# Designing a nanobody against a bacterial methyltransferase domain protein

Target, a bacterial methyltransferase domain protein: MPATPILSDTFDAILCIHVLEHIQEDRKAIHELYRILKPGGWAGISVPIRLDQKTYEDPSITLPEERERAFGETVHVRYYGYDLVDRLSEAGFHVQMYPGKEVDELSRQKYGLRDDENIFYCTKC

Starting nanobody, numbered sequentially: DVQLVESGGGLVQPGGSLRLSCAASESIANIYYMAWYRQGPGEQRELVAVIENDGKITYADSVKGRFTISRDNAKNMVYLLMSNLRPEDTAVYYCNRLTNAPWGQGTQVTVSS

Backbone model:
Amino acid sequence: MPATPILSDTFDAILCIHVLEHIQEDRKAIHELYRILKPGGWAGISVPIRLDQKTYEDPSITLPEERERAFGETVHVRYYGYDLVDRLSEAGFHVQMYPGKEVDELSRQKYGLRDDENIFYCTKC
Amino acid sequence: DVQLVESGGGLVQPGGSLRLSCAASESIANIYYMAWYRQGPGEQRELVAVIENDGKITYADSVKGRFTISRDNAKNMVYLLMSNLRPEDTAVYYCNRLTNAPWGQGTQVTVSS
Repeated sequence: MPATPILSDTFDAILCIHVLEHIQEDRKAIHELYRILKPGGWAGISVPIRLDQKTYEDPSITLPEERERAFGETVHVRYYGYDLVDRLSEAGFHVQMYPGKEVDELSRQKYGLRDDENIFYCTKC
Repeated sequence: DVQLVESGGGLVQPGGSLRLSCAASESIANIYYMAWYRQGPGEQRELVAVIENDGKITYADSVKGRFTISRDNAKNMVYLLMSNLRPEDTAVYYCNRLTNAPWGQGTQVTVSS
């Protein structure tokens, strides 16, 4: 059975938790999140992030041990920094950041969110 | 949208100090993250400091120990006290939230002997 593409303006809400740091073309993935959300829809995005630096990427780092040293996990391809807001806004999102501790306990348990995570609440107008 | 107006920049000698101010048009009490950014000549805008509503502060490595961010929610003000200034601190300084809200005009800081 052939796969069909996801149509534009389809979802009211998307959660994208600990996903983007695995994707080489993360900007393309972010643009797709924007496209498939309905106007008025939102995406909740969380990744390992450090606010005191810009995003670190090095395409020459491909070996799992090197990735773990550079990005913190063997399967990560970047370590996000404060400029993740810019990547999200390039796709058209309005972006707000919340600490994980501001998310209700049931949602944190359901989605595996830690108190010290940063949650990007991204809306499509 | 909250409007943010930066002020307090100027020309200073290396080793000097300045205090930047950011006046908000609305209450900042419910804004979790307030930040200072800067953009040097020919450079991209970079984060300098973040202050959270609970008092947690993060500084860029390049300014740690020299700059102090603070917020006064009662006055709707955010401040950046800059000490021991260096020529590489020369930039237009902007106040913003960790959102993609519109940027203000900024305030120019020039460190030159």

All structures and changes in binding here are computed, not measured.

## Trial 1

Does the nanobody edit L98K weaken or strengthen predicted binding?

Result: It weakens binding relative to the starting sequence, which remains the working design. L98, in CDR3, packs against the target's L51 and M97. Lysine gives no reliable pose, perhaps because its charge suits these nonpolar neighbours poorly.

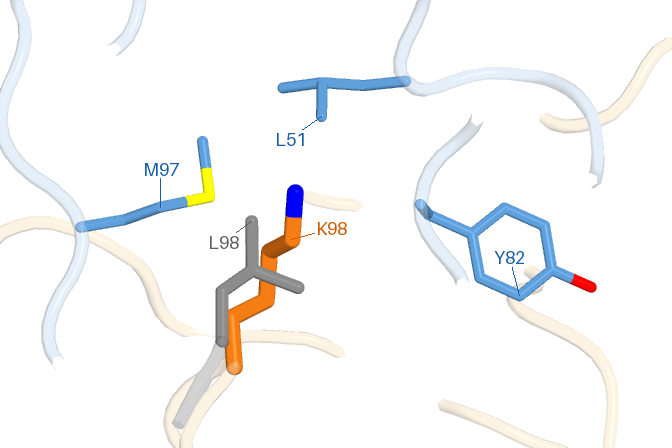
L98K overlaid on the earlier pose, with the old side chain gray, the new one orange and target L51, Y82 and M97 blue. The close-ups each come from a single predicted structure, whose polar contacts are dashed; the text counts only contacts that most of the models share.

## Trial 2

What's the predicted verdict on Y32H/D54A/T58K?

Result: Unfavourable, with weaker binding. In the working design, Y32 (CDR1) touches target E102, while in CDR2, D54 pairs with target K101 and T58 rests on target L51 and D52. The variant's placement is uncertain, and no single edit can be blamed.

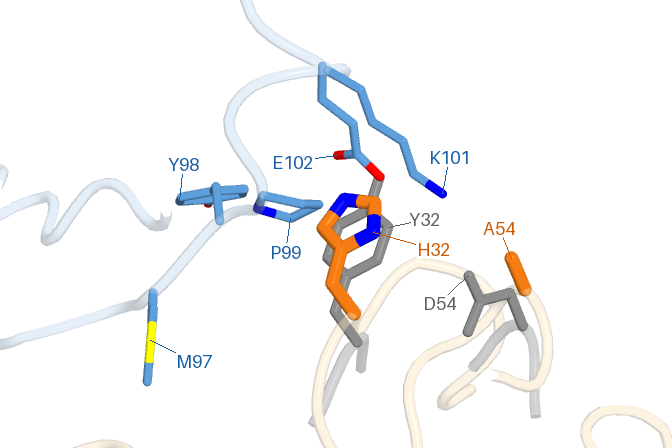
Y32H and D54A near target M97, Y98, P99, K101 and E102.

## Trial 3

Is the computed effect of Y33W on affinity positive, negative or null?

Result: Negative. Y33, in CDR1, lies against target M97, Y98 and P99 and hydrogen-bonds to target N118. Tryptophan yields no dependable pose; its double ring may be too large here.

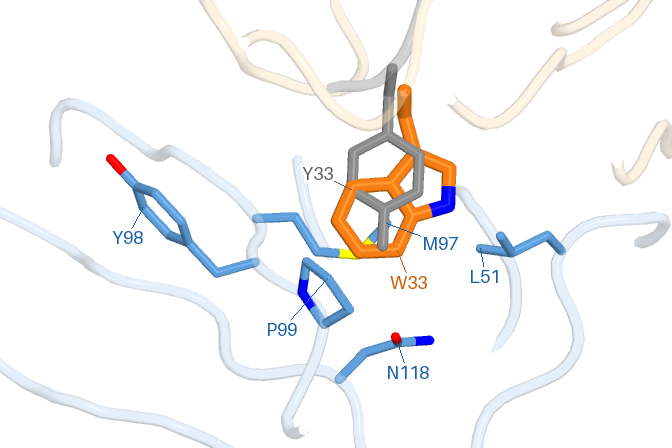
Y33W beside target L51, M97, Y98, P99 and N118.

## Trial 4

Which way does predicted affinity move with Y33M/D54E/N100Y?

Result: Downward. The edits remove the ring at 33, lengthen the acid at 54 and replace an amide in CDR3 that hydrogen-bonds to the backbone of target F93 and V95. With the pose unresolved, any could be responsible.

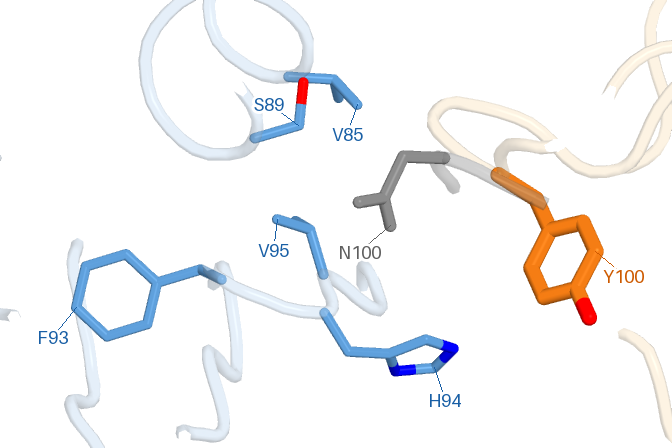
N100Y overlaid on the earlier pose, with target V85, S89, F93, H94 and V95.

## Trial 5

Does Y32T/L98R weaken or strengthen modelled binding?

Result: It weakens binding, and no clear pose emerges. Arginine, like lysine, brings charge to the position facing target L51 and M97, though losing the ring that touches target E102 may also matter.

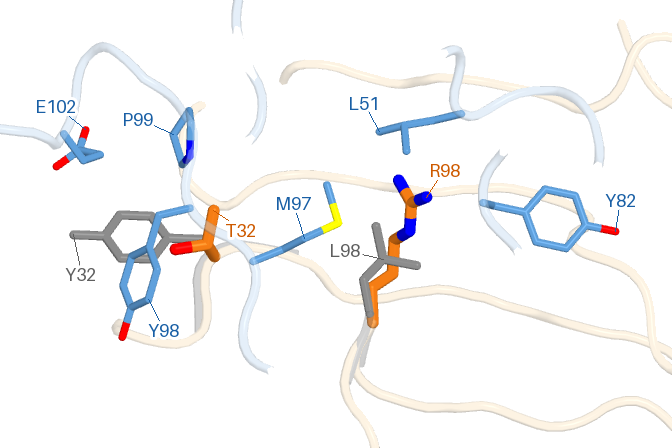
L98R and Y32T overlaid on the earlier pose, with target L51, Y82, M97, Y98, P99 and E102.

## Trial 6

What's the computed verdict on D54P?

Result: Unfavourable, with weaker binding and an uncertain pose. Proline cannot form the salt bridge to target K101, but it also constrains the backbone, so the cost may lie in the shape of CDR2.

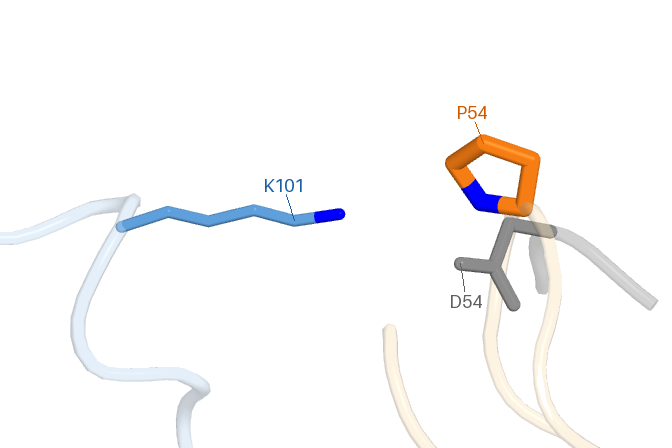
D54P near target K101.

## Trial 7

Is the predicted effect of Y59I/A101R on affinity positive, negative or null?

Result: Strongly positive, and this becomes the working design. Position 59, in CDR2, only grazes target D52 before and after. In CDR3, A101 has no stable contact, whereas R101 packs against target H94 and makes a backbone hydrogen bond with it. That suggests arginine contributes, although neither edit is tested alone.

Elsewhere, framework E46 and L47 gain packing on target Y82 and L51 respectively, and framework D61 bonds backbone to backbone with target D52. Hydrogen bonds from Q44 to target K54 and L47 to target Y82 disappear, as does T99's packing on target V95.

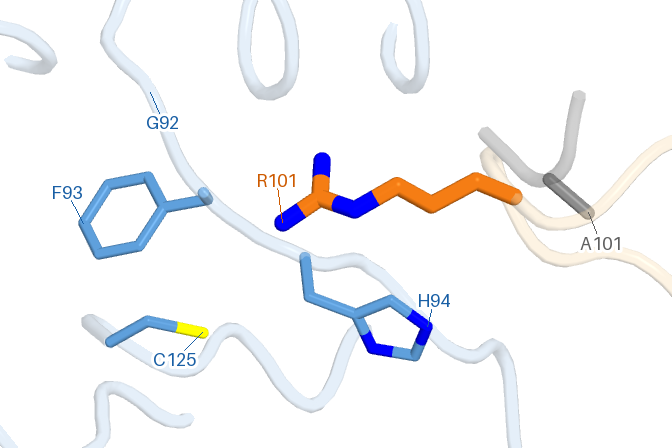
A101R beside target G92, F93, H94 and C125.

## Trial 8

Which way does computed affinity move with Y32R/Y33E/V50L?

Result: Sharply downward, with no trustworthy pose. Y32 now packs on target P99 and K101 and hydrogen-bonds to the latter, while V50 in CDR2 merely brushes target L51. Exchanging both CDR1 rings for charges plausibly spoils their packing along target residues 97–101.

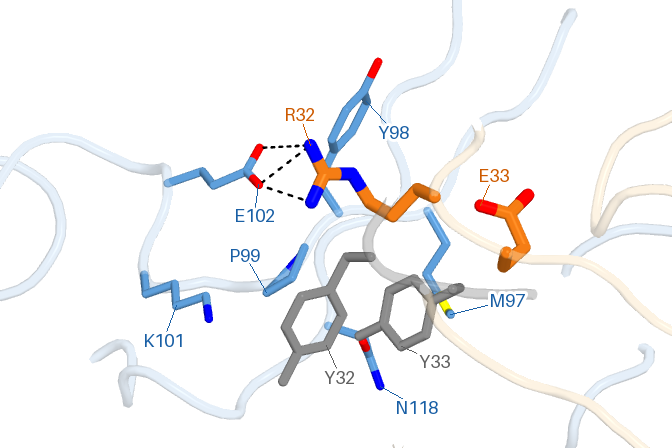
Y32R and Y33E near target M97, Y98, P99, K101, E102 and N118.

## Trial 9

Does T99Y weaken or strengthen predicted binding?

Result: It weakens binding greatly. T99, in CDR3, hydrogen-bonds to target H94 and the backbone of target V95. Tyrosine leaves the pose undetermined, possibly because a bulky ring cannot sit so close to that strand.

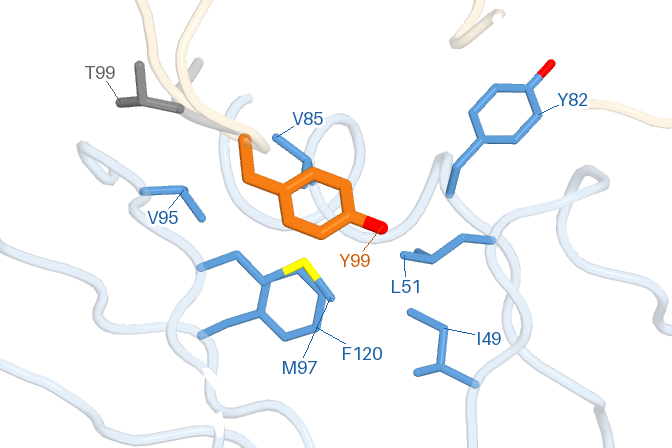
T99Y overlaid on the earlier pose, with target I49, L51, Y82, V85, V95, M97 and F120.

## Trial 10

What's the modelled verdict on N30D/Y33F/D54N?

Result: Favourable: binding improves, and all three edits enter the working design. Position 30, in CDR1, has no lasting contact either way. F33 keeps the packing on target M97, Y98 and P99 but lacks the hydrogen bond to target N118, and N54 gives up the salt bridge to target K101. Neither bond appears essential, but these contacts do not explain the gain.

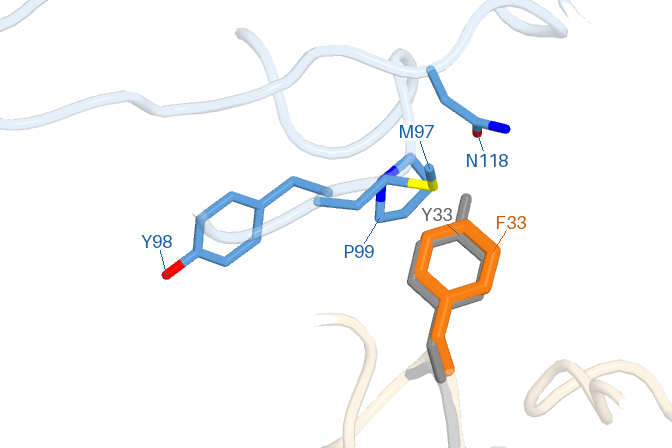
Y33F beside target M97, Y98, P99 and N118.

## Trial 11

Is the predicted effect of L98G on affinity positive, negative or null?

Result: Strongly negative, without a reliable pose. L98 packs on target M97 and makes backbone hydrogen bonds with target Q96 and M97. Glycine removes the packing side chain, and its flexibility may loosen those bonds.

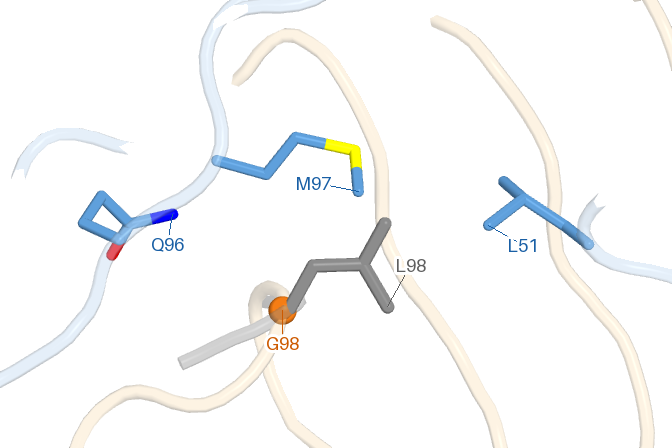
L98G overlaid on the earlier pose, with target L51, Q96 and M97.

## Trial 12

Which way does modelled affinity move with F33V/R97I/L98V?

Result: Steeply downward, and the placement is uncertain. F33 and L98 both cover target M97, and valines may be too short to do so. R97, a CDR3 residue with a backbone hydrogen bond to target Q96, changes too, so the causes cannot be separated.

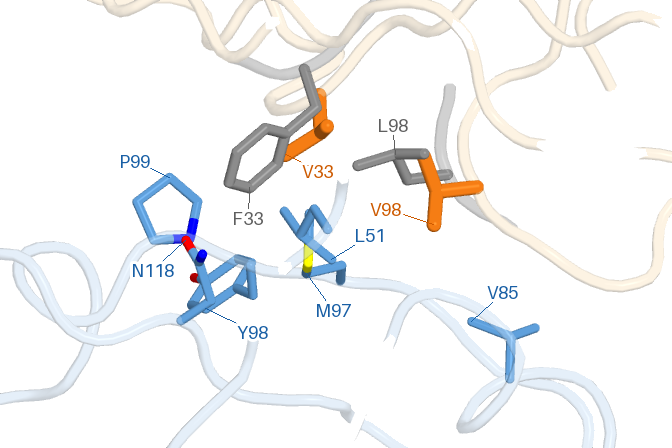
L98V and F33V near target L51, V85, M97, Y98, P99 and N118.

## Trial 13

Does F33Y/R97N/N100L weaken or strengthen computed binding?

Result: It weakens binding greatly, and the pose shifts. Y33 regains its bond to target N118 but leaves target Y98 and P99. N97 loses the bond to target Q96, and L100 keeps none of asparagine's hydrogen bonds to target S89, F93 and V95. Framework E46 and L47 also leave target Y82, where Y37 now packs. Since earlier working designs accommodate Y33, the CDR3 edits are the likelier cause.

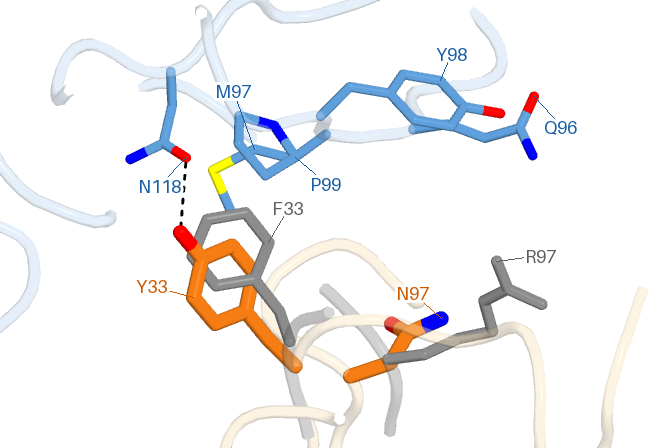
F33Y and R97N near target Q96, M97, Y98, P99 and N118.

## Trial 14

What's the predicted verdict on Y32L?

Result: Very unfavourable, with much weaker binding and no settled pose. Y32 packs on target P99 and K101 and hydrogen-bonds to the latter. Leucine has neither ring nor hydroxyl, suggesting that hydrophobicity alone is insufficient here.

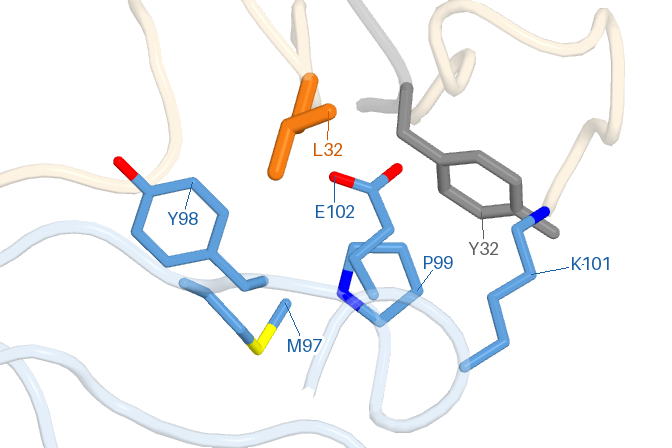
Y32L beside target M97, Y98, P99, K101 and E102.

## Trial 15

Is the modelled effect of F33W/N100Y on affinity positive, negative or null?

Result: Strongly negative, and the pose is in doubt. Tryptophan may again crowd target M97, Y98 and P99, while tyrosine replaces the compact amide that bonds to target S89, F93 and V95. Either could be costly.

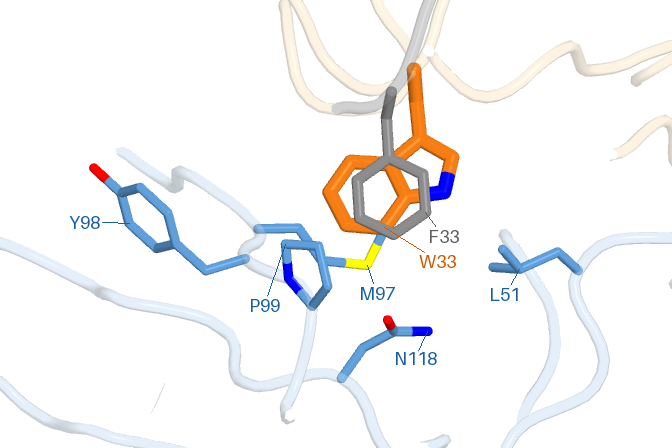
F33W beside target L51, M97, Y98, P99 and N118.

## Trial 16

Which way does predicted affinity move with R97H/R101N?

Result: Far downward. H97 loses the backbone bond to target Q96, and N101 loses both bond and packing at target H94. Framework packing from E46 to target Y82 and L47 to target L51 also goes, along with D61's bond to target Q53, although L47's bond to target Y82 and T99's packing on target V95 return. The arginines may help seat both ends of this CDR3 segment, but their shares are unknown.

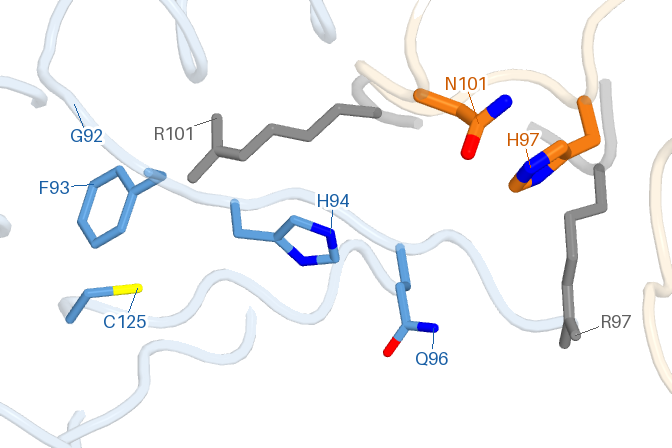
R101N and R97H near target G92, F93, H94, Q96 and C125.

## Trial 17

Does Y32D/T58H/N100L weaken or strengthen modelled binding?

Result: It weakens binding greatly, leaving no credible pose. Aspartate removes the ring on target P99 and K101, histidine adds bulk beside target L51 and D52, and leucine lacks an amide for target S89, F93 and V95. Each is a possible cause.

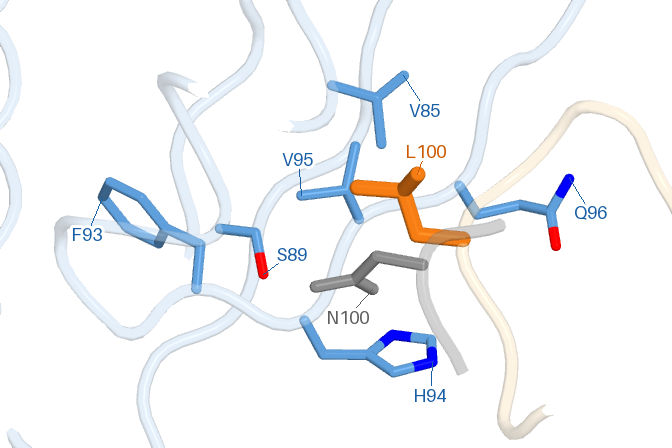
N100L overlaid on the earlier pose, with target V85, S89, F93, H94, V95 and Q96.

## Trial 18

What's the computed verdict on L98I?

Result: Favourable: binding improves, and the edit is kept. I98 retains the backbone bonds with target Q96 and M97 and the packing on the latter, while framework L47 loses contact with target L51. The contacts do not explain the gain, but isoleucine's β-branched side chain may favour an extended backbone while staying large enough to pack.

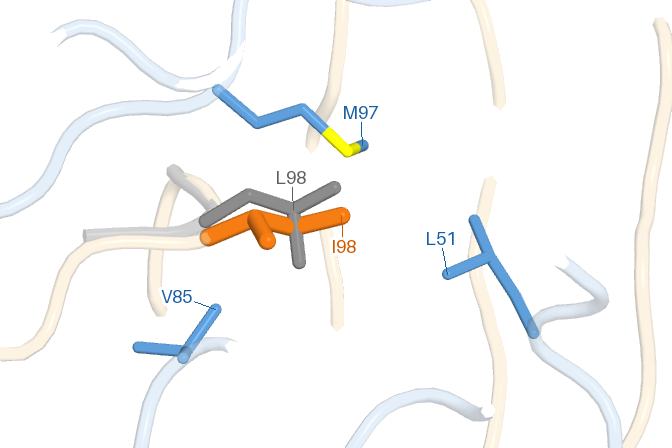
L98I beside target L51, V85 and M97.

## What the target wants

The best design carries N30D/Y33F/D54N/Y59I/L98I/A101R and is predicted to bind far better than the start, with a confidently modelled interface.

Final sequence: DVQLVESGGGLVQPGGSLRLSCAASESIADIYFMAWYRQGPGEQRELVAVIENNGKITIADSVKGRFTISRDNAKNMVYLLMSNLRPEDTAVYYCNRITNRPWGQGTQVTVSS

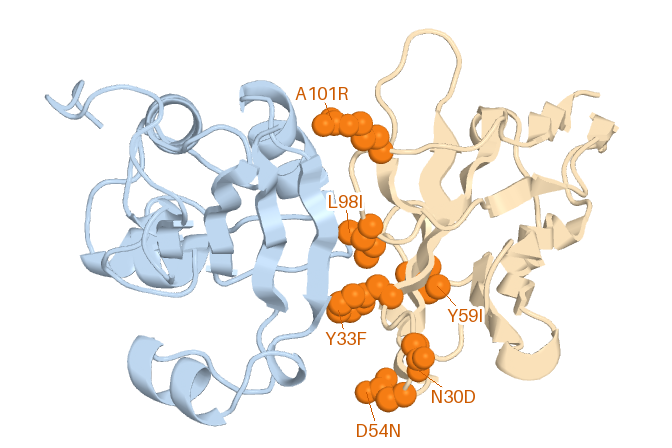
The final complex, with the target pale blue, the nanobody pale orange and side chains that differ from the start as orange spheres.

The predictions favour CDR3 residues 97–101 running along the target's H94–M97 strand, held largely by backbone hydrogen bonds. They prefer isoleucine at 98 against target M97, and small polar T99 and N100 bonding to target S89 and F93–V95. Arginines at 97 and 101 meet target Q96 and H94, though their support comes only from combined edits.

In CDR1, they favour tyrosine at 32 against target P99 and K101, and a single aromatic ring at 33 over target M97–P99. Further contacts come from E46 and L47 on target Y82, T58 on target L51 and D52, D61 with target D52 and Q53, and a salt bridge from K64 to target D52. The salt bridge from position 54 appears dispensable.

The predictions argue against charge or glycine at 98, tyrosine at 99, leucine at 32, tryptophan at 33 and proline at 54. Every variant replacing N100 also fares worse, though always alongside other edits.